# A minibinder against a bacterial BrnT family toxin

The starting design was an 89-residue helical minibinder that laid its first two helices across the strands and loops of a bacterial BrnT family toxin.

Target sequence: MVYQWNPNKAAANLRKHGIEFADAVFVFSDDLAITIPDERFDEERFITIGTDSIGRVLVVIYTLWGNEIRIIFARKATRHERHQYEEEL

Starting design: MNLAYQKFIISVAKKFLRFARKNPKADPEFFVKSFKIFVRLVSEAITASENAPNPDMEVEKEAKEIRKELRKQLKVWEKKYAAWKKANQ

Backbone model:
Amino acid sequence: MVYQWNPNKAAANLRKHGIEFADAVFVFSDDLAITIPDERFDEERFITIGTDSIGRVLVVIYTLWGNEIRIIFARKATRHERHQYEEEL
Amino acid sequence: MNLAYQKFIISVAKKFLRFARKNPKADPEFFVKSFKIFVRLVSEAITASENAPNPDMEVEKEAKEIRKELRKQLKVWEKKYAAWKKANQ
């Protein structure tokens, strides 16, 4: 299994943002997704902006440490972020 | 490092290469740092494949091709960063 997450963080994320981490991972199947390093932290994190299986544009934050993809955070893209994603199509 | 993770590393490196191609005049410091990260990640995937008992040779070949392109782009962006620094002395 390639994807991992903390169950308590997944539950909190679902309550706050309405996004299940199990659904958020579908953005990684979007070949046109934007992926960049997140420079805000000492821990190496990555941001992927892409579409899920039902057409939502999501922002997913994760780490690539320990040979696993660890999901930390997922939310719907803002209007600005969605516009950025669409311009780079 | 398992094959699925190796494929994921290649996938996100390709997405970053596309992002950089579409943003040629963006912040060169960010892109230099980012390309160094992806060169390292892909290099780790290549090493893991070379040490694996049953490597996928097509995946390893693609990883090496992507690393070559990442290194090429890193040199391009290092030149941009050097020019930026000189202009801002």

On binder helix 1, Phe8 sat among target Phe28, Tyr62, Leu64 and Ile69, while Val12, Phe16 and Phe19 followed the target strand from Ile34 to Pro37. Helix 2 covered target Pro37 and Phe46 and formed a salt bridge to target Glu44.

All structures here were predicted, and the binding outcomes come from scoring their interfaces, not from measurement. Each variant was made from and compared with the template, meaning the best design so far. Edits always name binder residues.

## 1. Tyr5Glu

Tyr5, early in helix 1, rested against target Asn67 and Glu68. With glutamate there, the variant scored far below the template and was set aside. It could not be placed reliably on the target. A negative charge may be unwelcome beside target Glu68 and the hydrophobic Leu64.

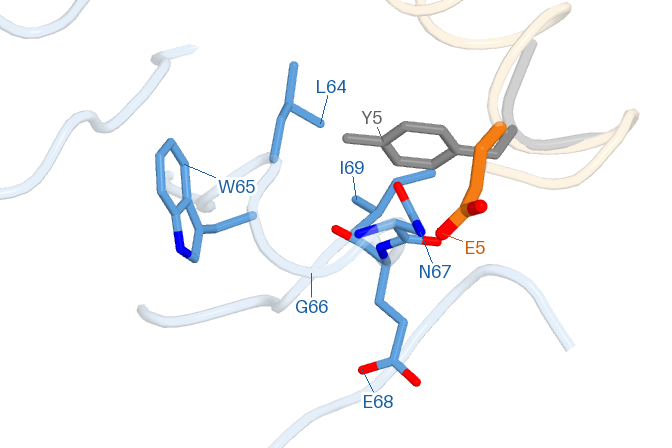
Tyr5Glu overlaid on the template's pose, with the old side chain gray, the new one orange and target Leu64 through Ile69 blue. The close-ups each come from a single predicted structure, whose polar contacts are dashed; a bond that most other predictions lack is treated as absent in the text.

## 2. Phe30Tyr

Phe30, on helix 2, touched target Ile36. Predicted affinity increased with tyrosine, and this variant became the template. Tyr30 hydrogen-bonded to the backbone of target Pro37 and lay against Glu39. The added hydroxyl probably helped by supplying a bond that phenylalanine cannot make.

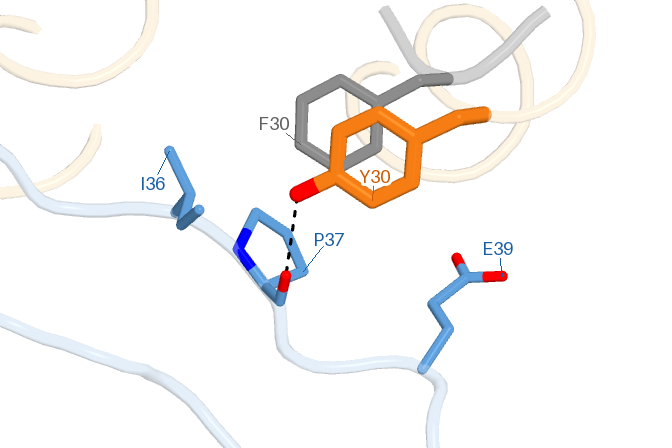
Phe30Tyr with target Ile36, Pro37 and Glu39.

## 3. Arg40Tyr

Arg40, on helix 2, made the salt bridge to target Glu44. Tyrosine was predicted to destabilize the complex greatly and was not kept. Tyr40 found no lasting partner, and binder Ala4 and Arg18 lost, respectively, a contact with target Met1 and a hydrogen bond to the target Leu32 backbone. The bulky ring may have shifted the binder, so the missing salt bridge need not be the cause.

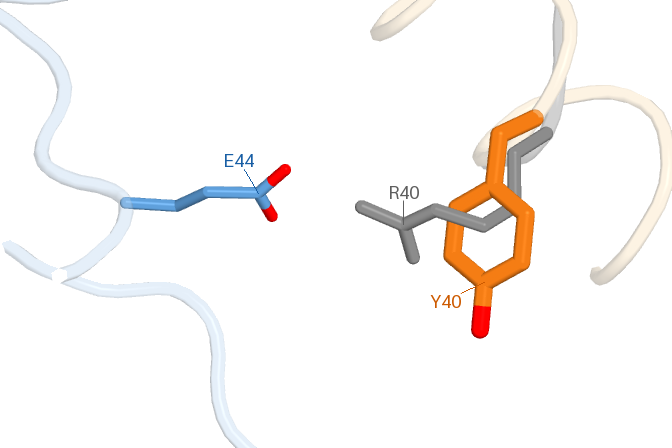
Arg40Tyr with target Glu44.

## 4. Tyr30Arg

Tyr30 bonded to the backbone of target Pro37 and touched Glu39. The arginine variant scored about level with the template, which kept tyrosine. Arg30 made the same backbone bond without the Glu39 contact, suggesting that a hydrogen-bond donor matters more here than a ring.

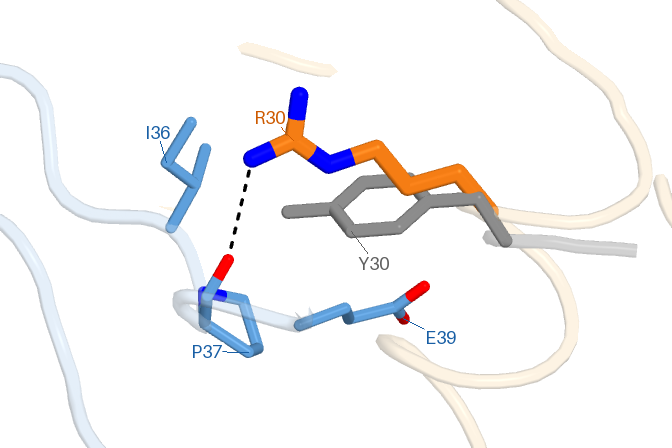
Tyr30Arg beside target Ile36, Pro37 and Glu39.

## 5. Lys33Gln

Lys33, on helix 2, had no persistent contact with the target. Glutamine left predicted affinity essentially unchanged, and the template stood. Gln33 did not engage the target either, so the charge here seemed dispensable.

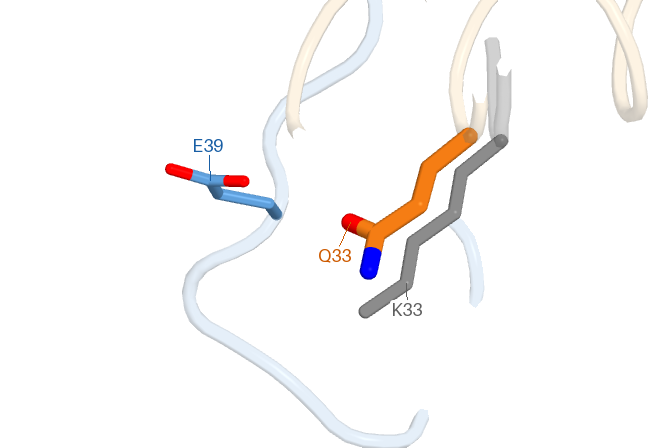
Lys33Gln with target Glu39.

## 6. Lys33Tyr + Ser34Leu

While Lys33 was free of the target, its neighbour Ser34 lay against target Pro37. The double variant was far inferior by the score and was dropped. No trustworthy binding pose emerged. Leucine may have been too large for the space beside Pro37, but neither edit was tested alone.

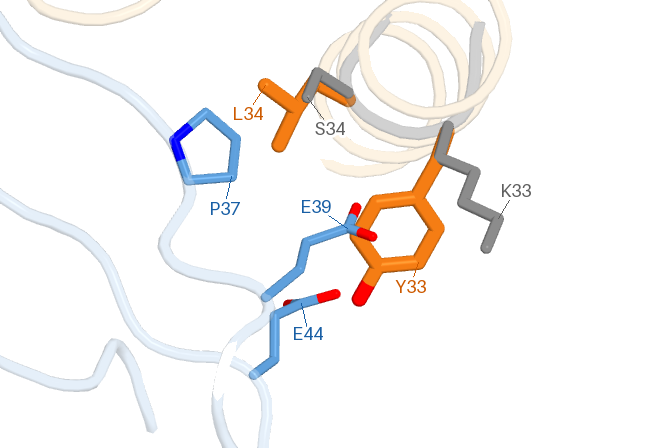
Lys33Tyr + Ser34Leu overlaid on the template's pose, with target Pro37, Glu39 and Glu44.

## 7. Met1Trp + Ile37His

The binder's terminal Met1 only grazed target Asn67, whereas Ile37, on helix 2, met target Pro37, Glu44 and Phe46. Predicted affinity decreased sharply, and neither edit was kept. Trp1 made no lasting contact. His37 left Pro37 and hydrogen-bonded to target Glu39 and Glu44, while binder Arg18 and Lys22 lost bonds to the target backbone. A polar ring at position 37 may have unsettled the fit, although the tryptophan could share the blame.

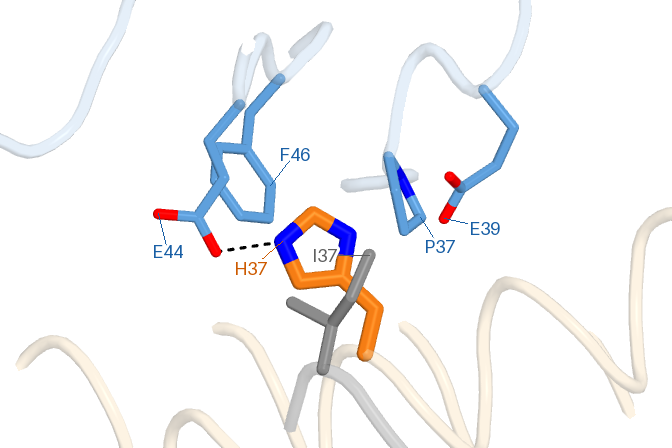
Ile37His with target Pro37, Glu39, Glu44 and Phe46.

## 8. Arg40Asn

Arg40 paired with target Glu44 in the template. With asparagine the design scored about the same, so arginine stayed. Asn40 had no stable target contact. The salt bridge therefore appeared expendable, which points to tyrosine itself as the trouble in variant 3.

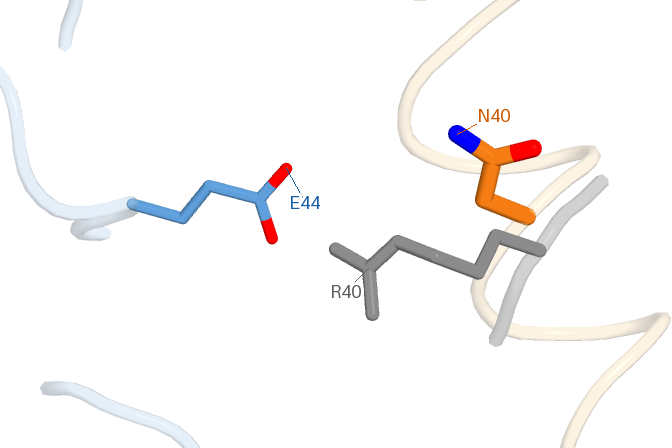
Arg40Asn with target Glu44.

## 9. Ala4Ile

Ala4, near the start of helix 1, touched target Met1. Isoleucine was predicted neither to stabilize nor to destabilize the complex, and was not adopted. Ile4 met target Val2 instead, apparently an even trade at the rim of the interface.

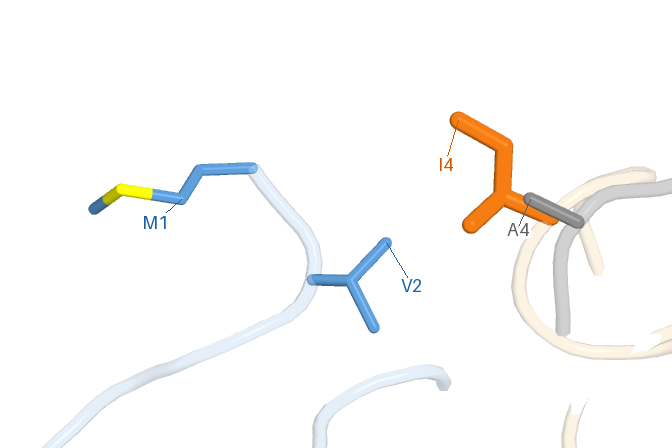
Ala4Ile beside target Met1 and Val2.

## 10. Tyr5Met

Tyr5 leaned on target Asn67 and Glu68. The methionine variant scored above the template and replaced it. Met5 retained those neighbours and also reached target Met1 and Leu64. A flexible, nonpolar chain probably fitted this partly hydrophobic patch better than a rigid ring or a charged glutamate.

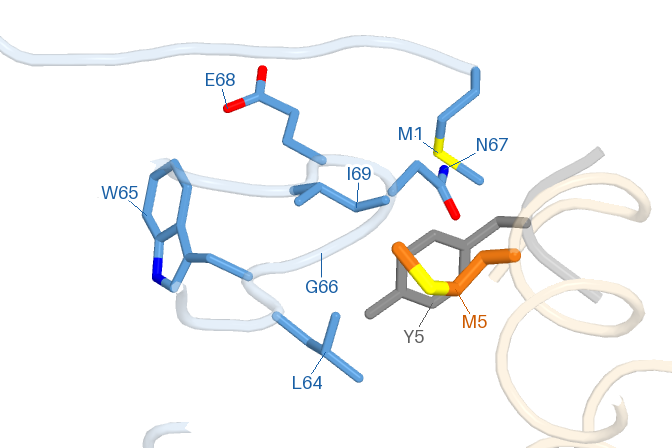
Tyr5Met with target Met1 and Leu64 through Ile69.

## 11. Val12Met + Phe31Met

Val12, on helix 1, touched target Thr35, and Phe31, on helix 2, had no regular partner on the target. The pair was predicted to stabilize the complex, and both edits entered the template. Met12 extended beyond Thr35 to target Phe46, Tyr62 and Leu64, while Met31 stayed off the interface. Better filling of that hydrophobic patch is the likely reason, though the edits were not separated and Met31 may have acted through the binder's fold.

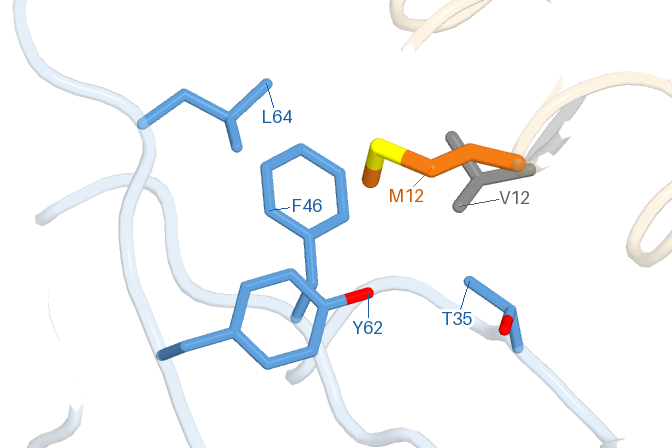
Val12Met with target Thr35, Phe46, Tyr62 and Leu64.

## 12. Phe19Met

Phe19, on helix 1, lay against target Ile36. Predicted affinity hardly moved with methionine, and phenylalanine was retained. Met19 covered the same residue, so either hydrophobic side chain seemed adequate.

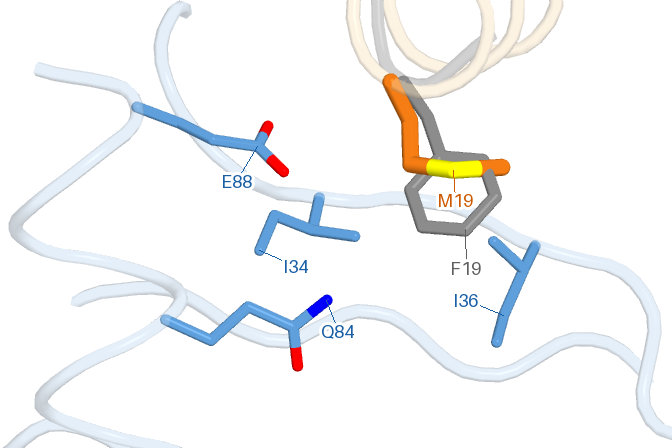
Phe19Met with target Ile34, Ile36, Gln84 and Glu88.

## 13. Ala4Ser

Ala4 sat against target Met1. The serine variant was comparable by the score and was not carried forward. Ser4 preserved the contact, consistent with a tolerant edge position.

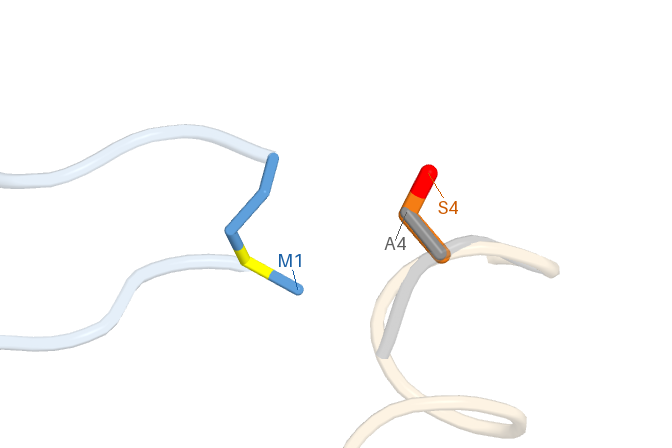
Ala4Ser beside target Met1.

## 14. Lys25Phe + Glu60Leu

Neither Lys25, in the loop after helix 1, nor Glu60, on helix 3, held a contact with the target. The variant scored on a par with the template, which remained in place. Both new side chains also stayed clear of the target, so their hydrophobic surface presumably added nothing to the interface.

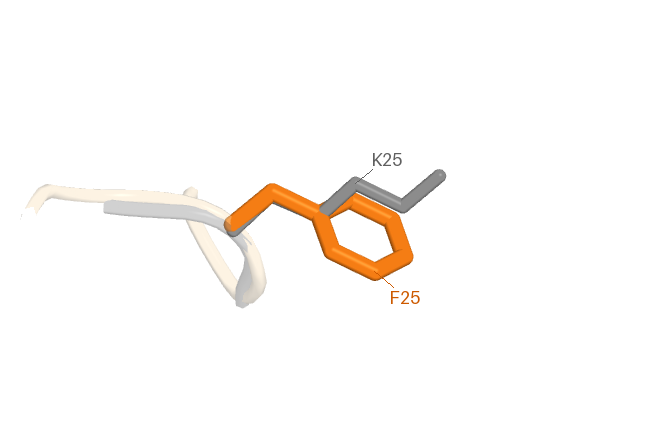
Lys25Phe, with no target residue near enough to draw.

## 15. Lys22Asn

Lys22, at the end of helix 1, touched target Glu88. Predicted affinity was much the same with asparagine, and lysine stayed. Asn22 also met Glu88, suggesting that the contact did not rely on a positive charge.

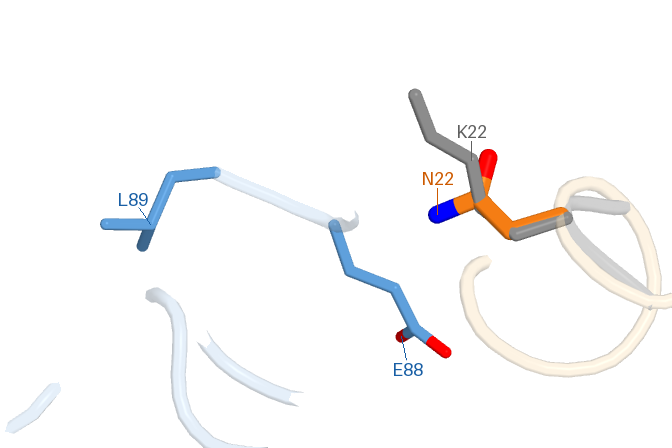
Lys22Asn with target Glu88 and Leu89.

## 16. Ser34Ala + Ile37Thr

On helix 2, Ser34 touched target Pro37, and Ile37 spanned target Pro37 and Phe46. The variant roughly matched the template by the score and did not replace it. Ala34 still met Pro37, while Thr37 held only Phe46. Compact side chains seemed acceptable at these positions, at least in combination.

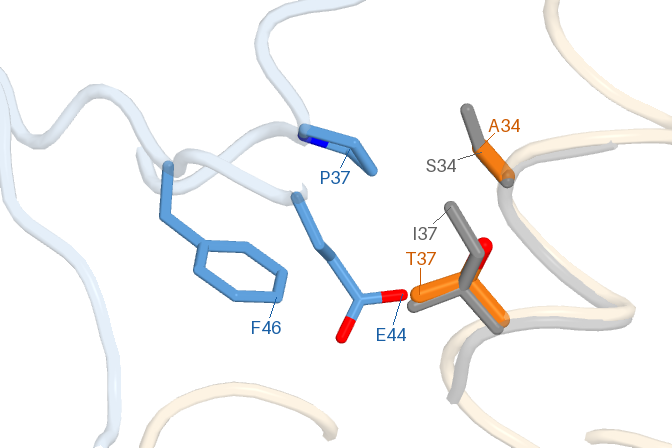
Ser34Ala + Ile37Thr with target Pro37, Glu44 and Phe46.

## The best design

Variant 11 was the best overall. It carried Tyr5Met + Val12Met + Phe30Tyr + Phe31Met, scored far above the starting design and had a confidently predicted interface.

Its sequence: MNLAMQKFIISMAKKFLRFARKNPKADPEYMVKSFKIFVRLVSEAITASENAPNPDMEVEKEAKEIRKELRKQLKVWEKKYAAWKKANQ

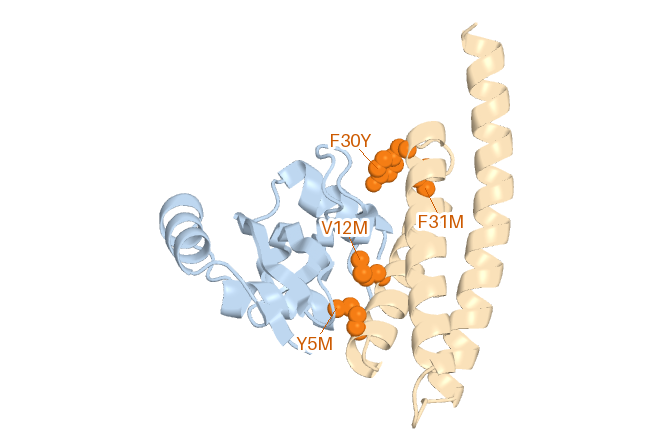
The whole complex, with the target pale blue, the binder pale orange and the side chains changed from the start as orange spheres.

## What this target wants from a binder

The predictions favored hydrophobic coverage of target Phe46, Tyr62 and Leu64 and of the strand ending at Pro37. Binder Phe8, Phe16, Phe38 and Leu41 supplied much of it, though they were never varied. Flexible methionine was favored at binder position 5 and, alongside Phe31Met, at position 12, while position 19 took phenylalanine or methionine. Position 30 did best with a donor able to reach the target Pro37 backbone, whether tyrosine or arginine. Compact residues suited positions 34 and 37.

Binder position 4 was tolerant, positive charges at 22, 33 and 40 were individually optional, and the hydrophobic pair at 25 and 60 brought no gain. The predictions argued against glutamate at 5 and tyrosine at 40 and, less certainly because each came with another edit, against leucine at 34 and histidine at 37.